# Nanobody substitutions at the interface with Gloeobacter Gll0240

The target is the Gll0240 protein from Gloeobacter.

Target sequence: MSAANHRILCTALAAALSLAACGAPKYQPNNRTLPVSKAEYGERWPLAVQSGALDCPLPGAVVLKADGKTYALNGTAESTAKYQLVDGILTANPSGGKVDSQTKIALLQPLVDAGLQLCTD

Starting nanobody (VHH), numbered sequentially along the chain: DVQLVESGGGLVQPGGSLRLSCAASESTFSLYPVAWYRQGPGEQRELVAVILNERYKHYADSVKGRFTISRDNAKNMVYLLMSNLRPEDTAVYYCNRDKWAPWGQGTQVTVSS

This is the structural model for those sequences.
């Protein structure tokens, strides 16, 4: 229940000097990661890596940290241009080439759904 | 499958404002993040803003402080309020769940004197 005190304190501190905005909190990543694995997901596991950690570094951007790399799991994460493309680690893509977006959405949806929960506090 | 339709584009002078609308056809719209992208002449499509809900928003550095993304879940609408527009903001603007989902027609914004 500590989040409720933030708005009350903001109102009470309206006379405070230089803290410019007594406004609603802006998005902050919760810095939590979620371990995920092939053993846990079974046949729905879509990746050549055996495990990793999900993260939501920006609202709606889901990534997987695995083997020292960070992979974009959805289009929002890919559009930041900060992360590795997931295409090369999809088990359905033995050639390692580009995979069409609808196929990636279908394969990655269980991981993306879990990762989106990390985007909120 | 969510169908998103953009509207609200037009011609505006530098320093002006416009509000873009993103309309969804399905009631589950509120469960997903929505992003605005734009594509200028000869450029690749770039992320402009993302909203998960009113507490969780993100803006590209180029628009931060000038654009505001919001959503009205009762109307299945997402809005992009663009203020202090510059010629560099000229682009076709698209809303989408993310870059991998099918694209709509977009709405043209032209900032020119």
């Amino acid at each position: 229940m500590s989040a409720a005190n933030h708005r009350i304190l903001c109102t009470a501190l309206a006379a405070a000097l230089s803290l410019a905005a007594c406004g609603a909190p802006k998005y902050q990543p919760n810095n939590r990661t979620l371990p995920v694995s092939k053993a846990e997901y079974g046949e729905r596991w879509p990746l050549a890596v055996q495990s990793g950690a999900l993260d939501c570094p920006l609202p709606g951007a889901v990534v997987l940290k695995a083997d020292g790399k960070t992979y974009a799991l959805n289009g929002t994460a890919e559009s930041t241009a900060k992360y590795q493309l997931v295409d090369g680690i999809l088990t359905a893509n033995p050639s390692g080439g580009k995979v069409d977006s609808q196929t990636k959405i279908a394969l990655l949806q269980p991981l993306v759904d879990a990762g989106l929960q990390l985007c909120t506090d | 499958d969510v169908q998103l339709v953009e509207s609200g584009g037009g011609l505006v002078q530098p320093g002006g404002s416009l509000r873009l609308s993103c309309a969804a056809s399905e009631s589950t719209f509120s469960l997903y993040p929505v992003a605005w992208y734009r594509q200028g002449p000869g450029e690749q499509r770039e992320l402009v803003a993302v909203i998960l809900n009113e507490r969780y928003k993100h803006y590209a550095d180029s628009v931060k402080g000038r654009f505001t993304i919001s959503r009205d879940n009762a109307k299945n609408m997402v809005y992009l309020l663009m203020s202090n527009l510059r010629p560099e903001d000229t682009a076709v603007y698209y809303c989408n769940r993310d870059k991998w989902a099918p694209w709509g027609q977009g709405t043209q914004v032209t900032v020119s004197s």

Nothing here comes from experiment: all structures and effects on binding are computed predictions.

## CDR3 and CDR2

The first mutant changes W to F at position 100, in CDR3, and is predicted to impair binding severely. In the starting design, the binder's W100 lies against target L73, N74, G75, E78, S101, K104, I105 and L108, and hydrogen bonds to E78. Phenylalanine is still aromatic, but it is smaller and lacks the indole NH, so it probably cannot serve both the greasy and the polar parts of this site. The mutant has no reliable pose, and the starting design remains the current lead.

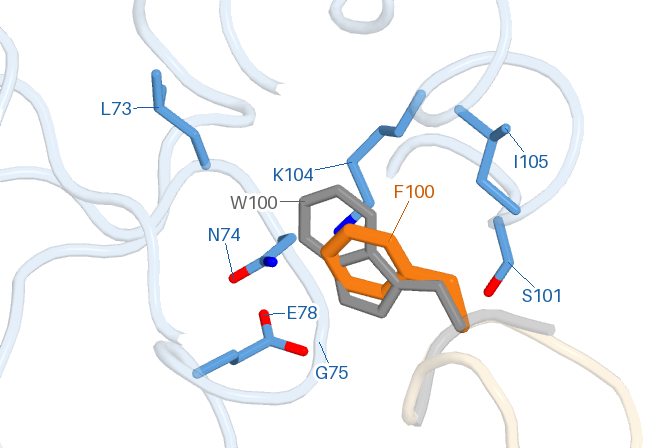
W to F at position 100 beside target L73, E78, K104 and I105, with the old side chain gray, the new one orange and target residues blue. The close-ups each come from a single predicted structure, whose polar contacts are dashed; the discussion ignores those that don't recur across predictions.

Changing R to G at position 55, in CDR2, scores far below the current lead. The arginine only grazes target P25, so its contacts do not explain why the mutant lacks a dependable placement. Glycine may make the loop too flexible, but that is a guess.

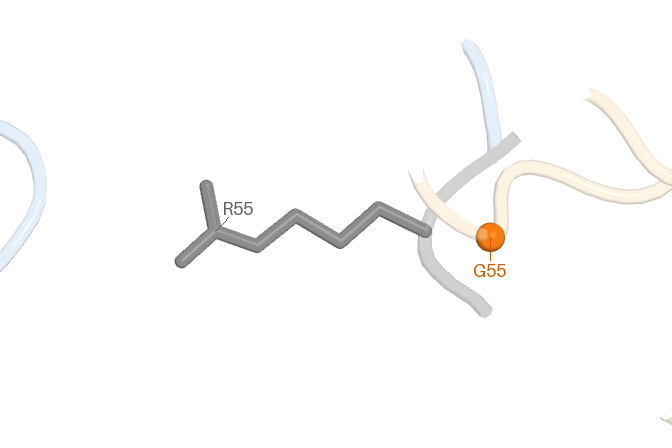
R to G at position 55, laid onto the earlier design's pose, with no target residue near enough to draw.

Next, Y to R at position 56 is combined with D to T at position 98, and the mutant is expected to be a much weaker binder. The binder's Y56 rests on target Y27 and P59, while its D98 sits against target N74 and G75. One substitution trades a ring for a flexible positive side chain, and the other removes a negative charge and adds branching. No trustworthy complex emerges, and either could be responsible.

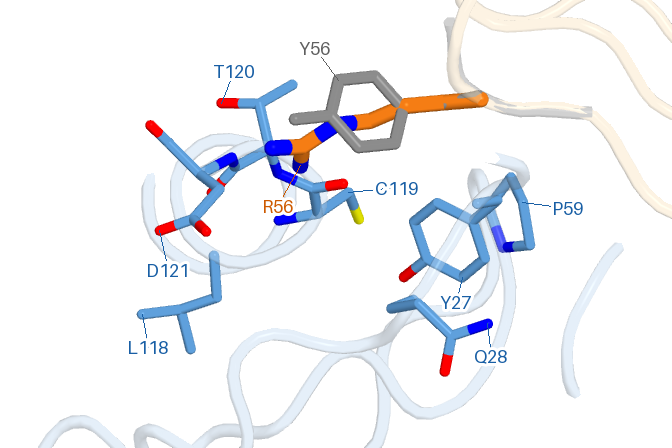
Y to R at position 56, laid onto the earlier design's pose, near target Y27, P59, C119 and D121.

D to E at position 98 together with P to Y at position 102 is predicted to be harmful. Glutamate keeps the charge but may be too long for the spot beside target N74 and G75. The binder's P102 hardly reaches target Q102, although its ring could help shape CDR3. With the mutant's pose uncertain, the two effects cannot be separated.

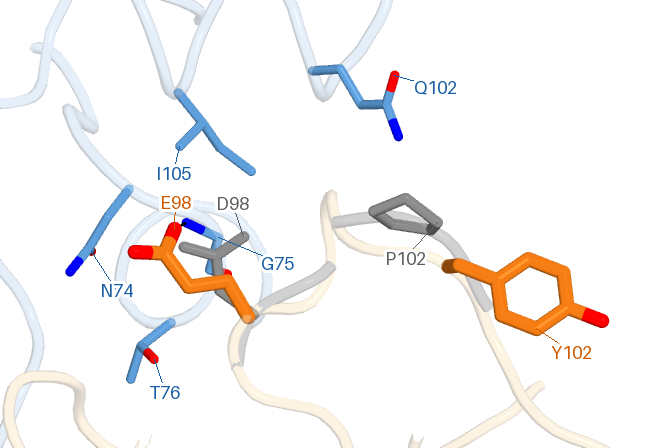
D to E at position 98 and P to Y at position 102, with target N74, G75, T76, Q102 and I105.

A mutant with H to M at position 58 and W to I at position 100 scores far below the current lead. The binder's H58 touches the target's L58, and methionine could plausibly do likewise. Isoleucine, however, offers neither tryptophan's broad face nor its hydrogen bond to target E78. Given the phenylalanine result, I suspect position 100, though this pair does not isolate it and yields no credible pose.

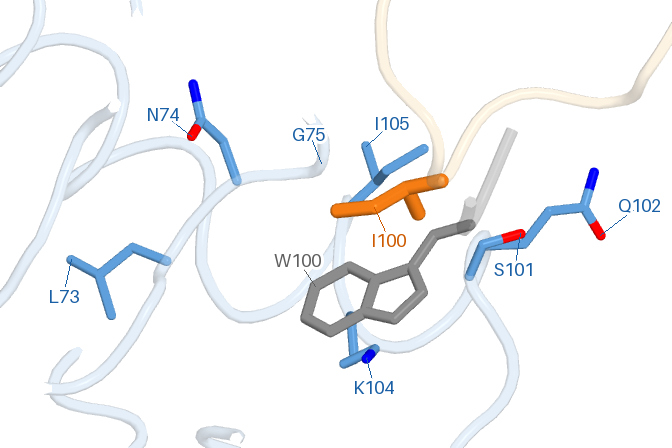
W to I at position 100, among target L73, N74, G75, K104 and I105.

## Around the target's P59 loop

Pairing V to I at position 50 with H to Y at position 58 is predicted to improve binding. In CDR2, I50 keeps the valine's contact with target P59 and also reaches T76. The binder's Y58 retains the histidine's contact with target L58 and extends to P59 and K82. Framework residue L47 also settles against target T80. Both new side chains are a little larger and seem to fill available space around the target's proline, though their individual contributions are unknown. This mutant becomes the current lead, and both substitutions carry forward.

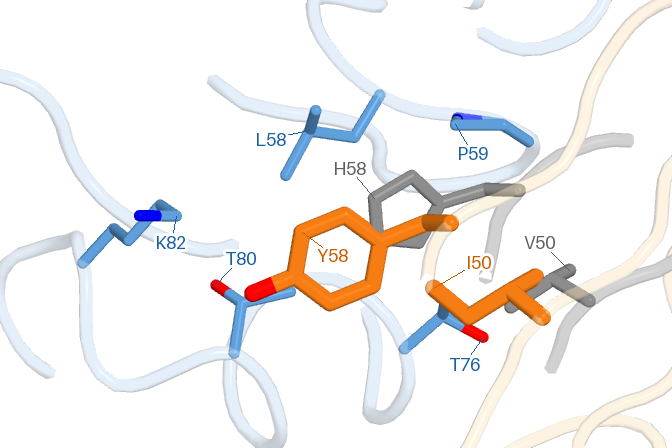
H to Y at position 58 and V to I at position 50, with target L58, P59, T76, T80 and K82.

On that background, I to S at position 50 is expected to give a weaker binder. Serine hydrogen bonds to the backbone of target P59 but gives up the packing on P59 and T76. The binder's Y56 gains hydrogen bonds to the backbone of target C56 and L58. Meanwhile, binder L47 leaves target S79 and T80, and binder K99 loses its salt bridge to target E78. The new polar contacts apparently cannot make up for the hydrophobic filling and the contacts lost along that helix.

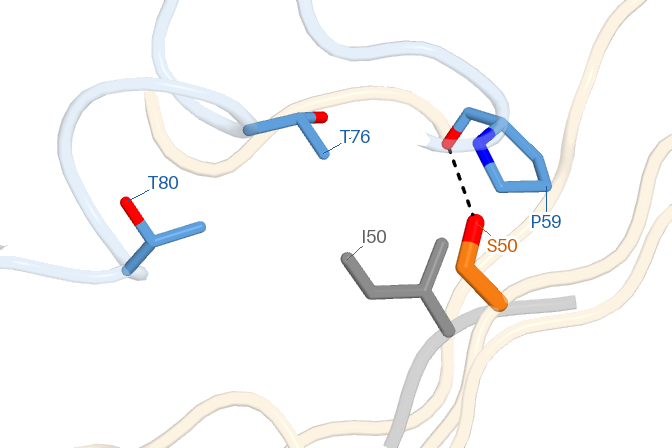
I to S at position 50, beside target P59, T76 and T80.

Y to W at position 58 plus W to Q at position 100 is predicted to impair binding heavily. Tryptophan brings a bigger ring to where the binder's Y58 meets target L58, P59 and K82. Glutamine at 100 could still donate a hydrogen bond, but has little surface to offer target L73, I105 and L108. The complex cannot be placed reliably. Since other mutants lacking W100 behave the same way, this says little about tryptophan at 58.

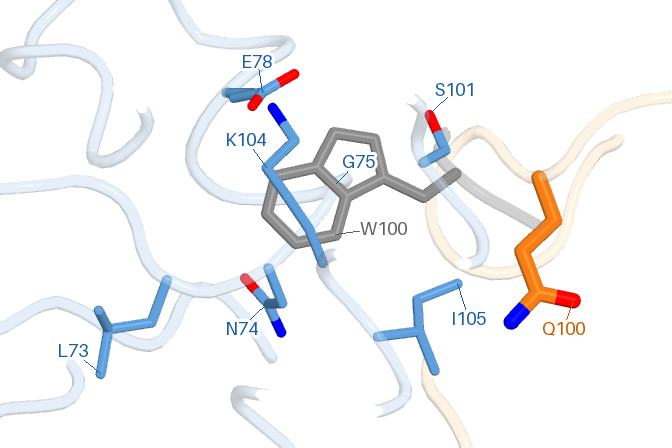
W to Q at position 100, with target L73, E78, K104 and I105 around it.

## Along the target's G75 helix and C terminus

D to L at position 98, made alone, scores far below the current lead. In that lead, the binder's D98 packs against target G75 and hydrogen bonds to the backbone of G75 and T76. These residues begin a helix, where exposed backbone NH groups suit a short, negatively charged side chain. Leucine is similar in shape but cannot accept hydrogen bonds, which likely explains why no convincing pose is found.

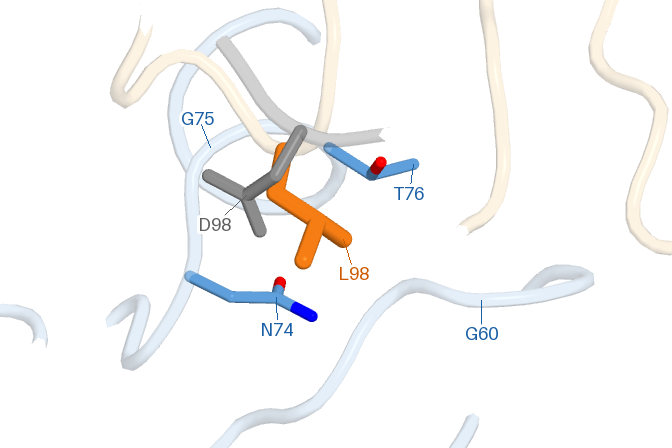
D to L at position 98, next to target G60, N74, G75 and T76.

Combining L to R at position 52 with K to N at position 99 is predicted to be harmful. The binder's L52 packs on target C119, whereas arginine only brushes P59, C119 and T120. Asparagine at 99 stays against target G75 and S79 but cannot form the lysine's salt bridge with E78. Elsewhere, binder Y56 moves from target Y27 to C119, L47 loses target T80, and I50 loses target T76. Both the hydrophobic contact and the charge pair could matter.

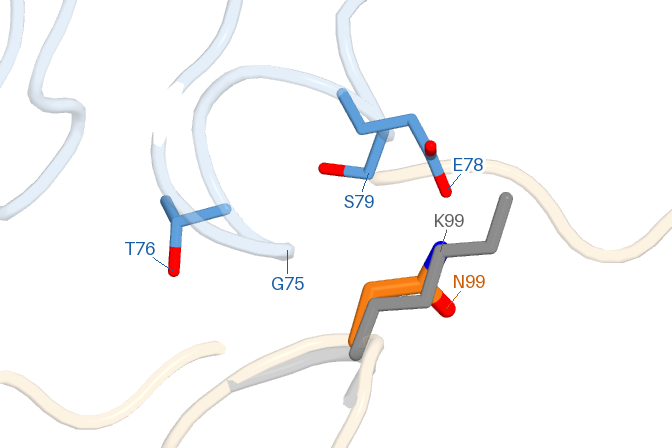
K to N at position 99, with target G75, T76, E78 and S79.

With D to F at position 98 and W to K at position 100, the nanobody is expected to be a far weaker binder. Phenylalanine cannot reproduce the aspartate's hydrogen bonds to target G75 and T76. Lysine might in principle pair with target E78, but it replaces a broad ring with a thin, charged chain near target K104. No reliable pose results, and either substitution might be enough to cause that.

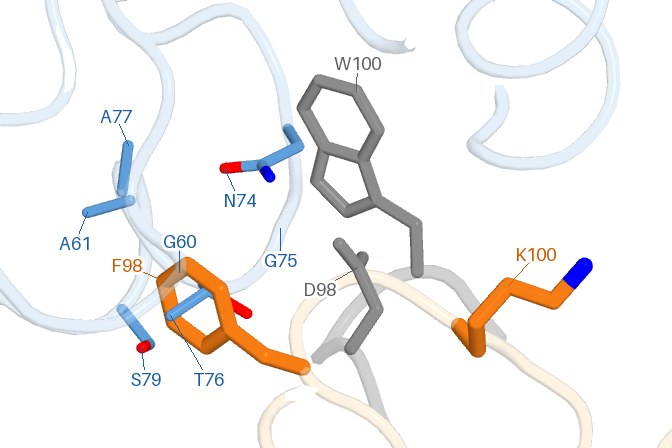
W to K at position 100 and D to F at position 98, laid onto the earlier design's pose, near target N74, G75, T76 and S79.

A to L at position 101, in CDR3, scores above the current lead. Alanine and leucine both make only glancing contact with target I105, so direct packing does not explain the gain. Framework residue Y37 does acquire a hydrogen bond to target S79, which may mean the larger side chain subtly changes how the nanobody sits. L101 is carried forward in the new lead.

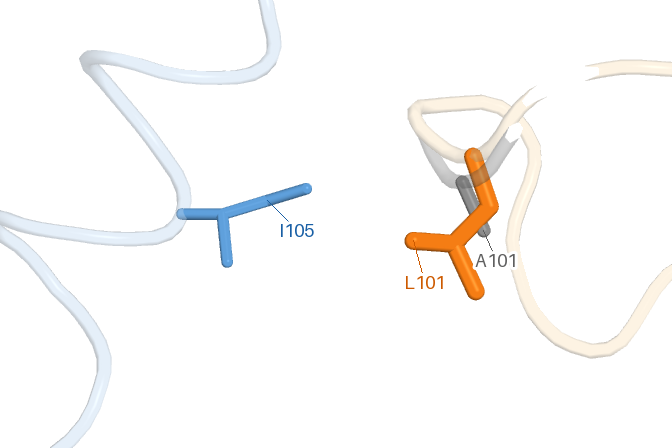
A to L at position 101, shown with target I105.

Y to E at position 56 along with D to E at position 98 is predicted to impair binding sharply. In the current lead, the binder's Y56 packs on target P59 and hydrogen bonds to D121. Glutamate keeps the P59 contact but puts a negative charge close to that aspartate. The binder's E98 still touches target G75 and T76, but hydrogen bonds only to the G75 backbone. Charge repulsion and a poorer fit at the start of the helix are both plausible causes.

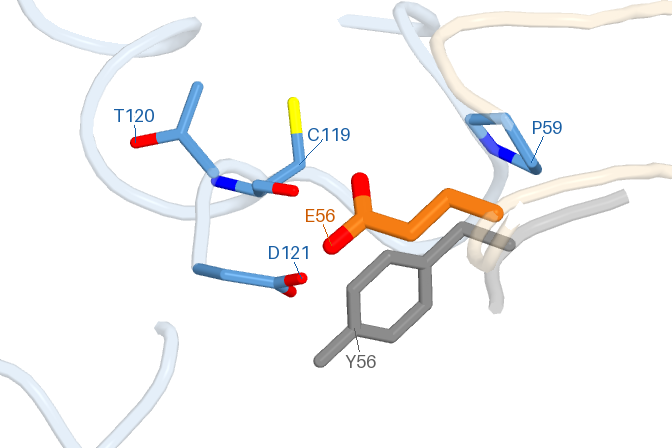
Y to E at position 56, near target P59, C119, T120 and D121.

The mutant carrying N to S at position 53 and Y to N at position 56 is expected to be a stronger binder. Position 53 has no persistent target contact with either residue. The binder's N56 stays on target P59 but loses the tyrosine's hydrogen bond to D121, so the contacts do not account for the improvement. They do suggest that the ring and that hydrogen bond are dispensable here. Neither substitution can be credited alone, and both pass into the current lead.

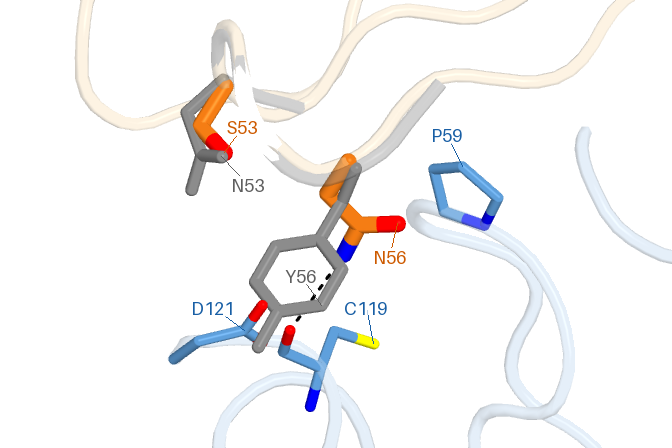
Y to N at position 56 and N to S at position 53, with target P59, C119 and D121.

## CDR1 and CDR2

Y to H at position 32 with E to P at position 54 is predicted to be harmless, scoring about level with the current lead. Neither the CDR1 position nor the CDR2 position holds a steady contact with the target, before or after. That probably explains the tolerance, even for a proline. The pair is not kept.

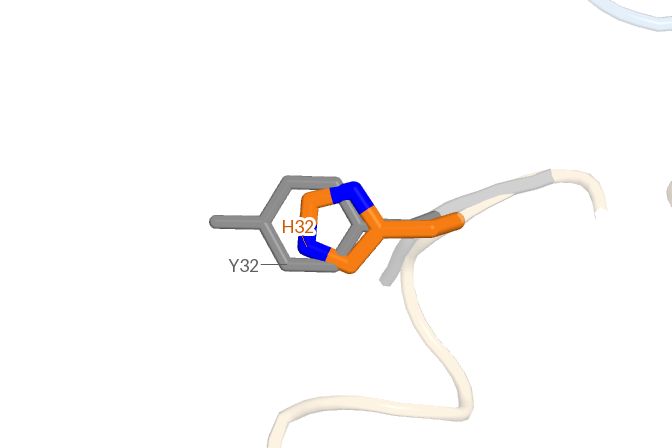
Y to H at position 32, with no target residue close enough to show.

Changing T to I at position 28 leaves predicted binding essentially unchanged. This CDR1 residue makes no lasting target contact as threonine or isoleucine, so the added hydrophobic surface presumably has nothing to pack against. The current lead stands.

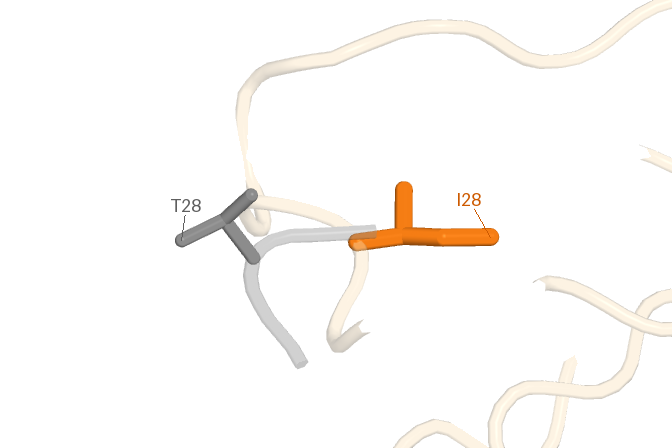
T to I at position 28, with the old binder laid onto the new pose and no target residue near enough to draw.

When T to I at position 28 is joined by K to I at position 57, the mutant scores about the same as the current lead. Position 28 again has no steady contact, and either side chain at 57 only skims target P59. The binder's L52 gains packing on P59 without evident benefit. Since I28 alone makes no difference, I57 looks neutral too, and neither is adopted.

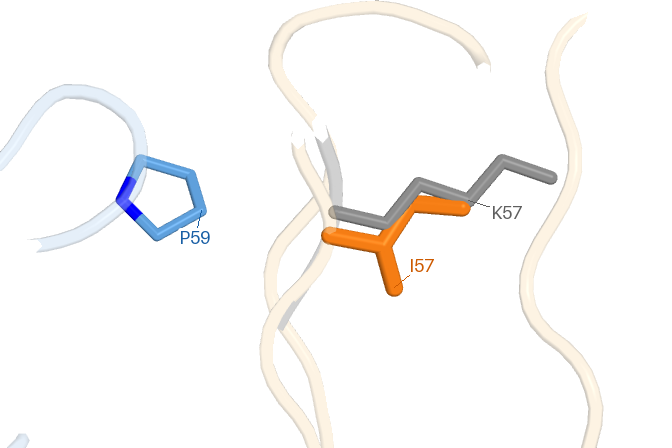
K to I at position 57, beside target P59.

I to V at position 50 with L to T at position 52 is predicted to be very harmful. Back at the starting valine, position 50 makes only faint contact with target P59 and T76. Threonine at 52 packs on target P59 instead of C119. The binder also loses L47's contact with target T80 and R97's backbone hydrogen bond to target T76. Shrinking both side chains seems to loosen a wider patch, although the blame cannot be divided between them.

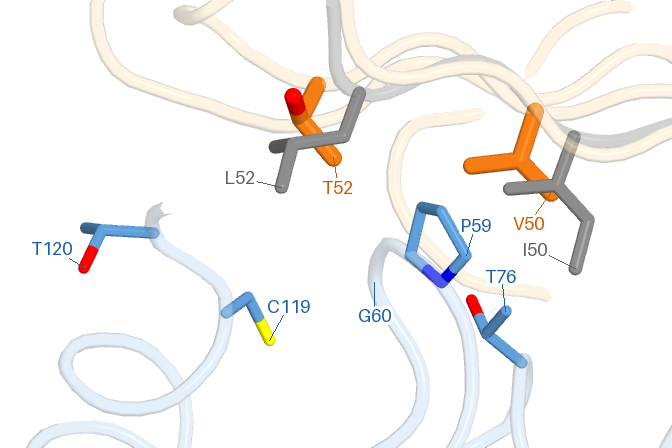
L to T at position 52 and I to V at position 50, with target P59, G60, T76, C119 and T120.

## What this target wants from a binder

The best design overall carries I50, S53, N56, Y58 and L101. It scores far above the starting nanobody, and its interface is predicted with confidence.

Final sequence: DVQLVESGGGLVQPGGSLRLSCAASESTFSLYPVAWYRQGPGEQRELVAIILSERNKYYADSVKGRFTISRDNAKNMVYLLMSNLRPEDTAVYYCNRDKWLPWGQGTQVTVSS

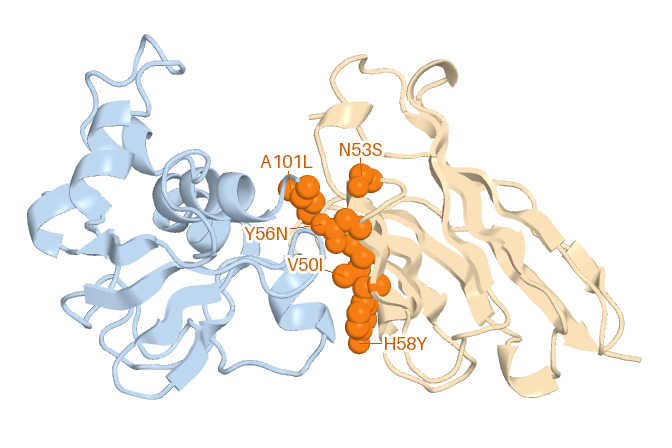
The whole final complex, with the target pale blue, the binder pale orange and side chains that differ from the start as orange spheres.

In CDR3, the predictions favor tryptophan at 100, covering target L73, I105 and L108 while hydrogen bonding to E78. Even phenylalanine is a poor replacement. They also favor aspartate at 98 against the backbone of target G75 and T76. Lysine at 99 pairs with target E78, though its value is never tested alone. Leucine is preferred over alanine at 101, for unclear reasons.

In CDR2, the predictions favor hydrophobic and aromatic packing: I50 on target P59 and T76, L52 on target C119, and Y58 on target L58, P59 and K82. A small, neutral asparagine suits position 56, at least alongside S53. The binder's P33 on target G60, and its framework Y37 and L47 along target S79 and T80, add support but are never varied. Positions 28, 32, 54 and 57 tolerate the substitutions tried.

The predictions argue against replacing W100 or D98, putting serine at 50 or putting glycine at 55. On evidence from paired substitutions only, they also disfavor polar residues at 52 and charged residues at 56, especially a negative charge near target D121.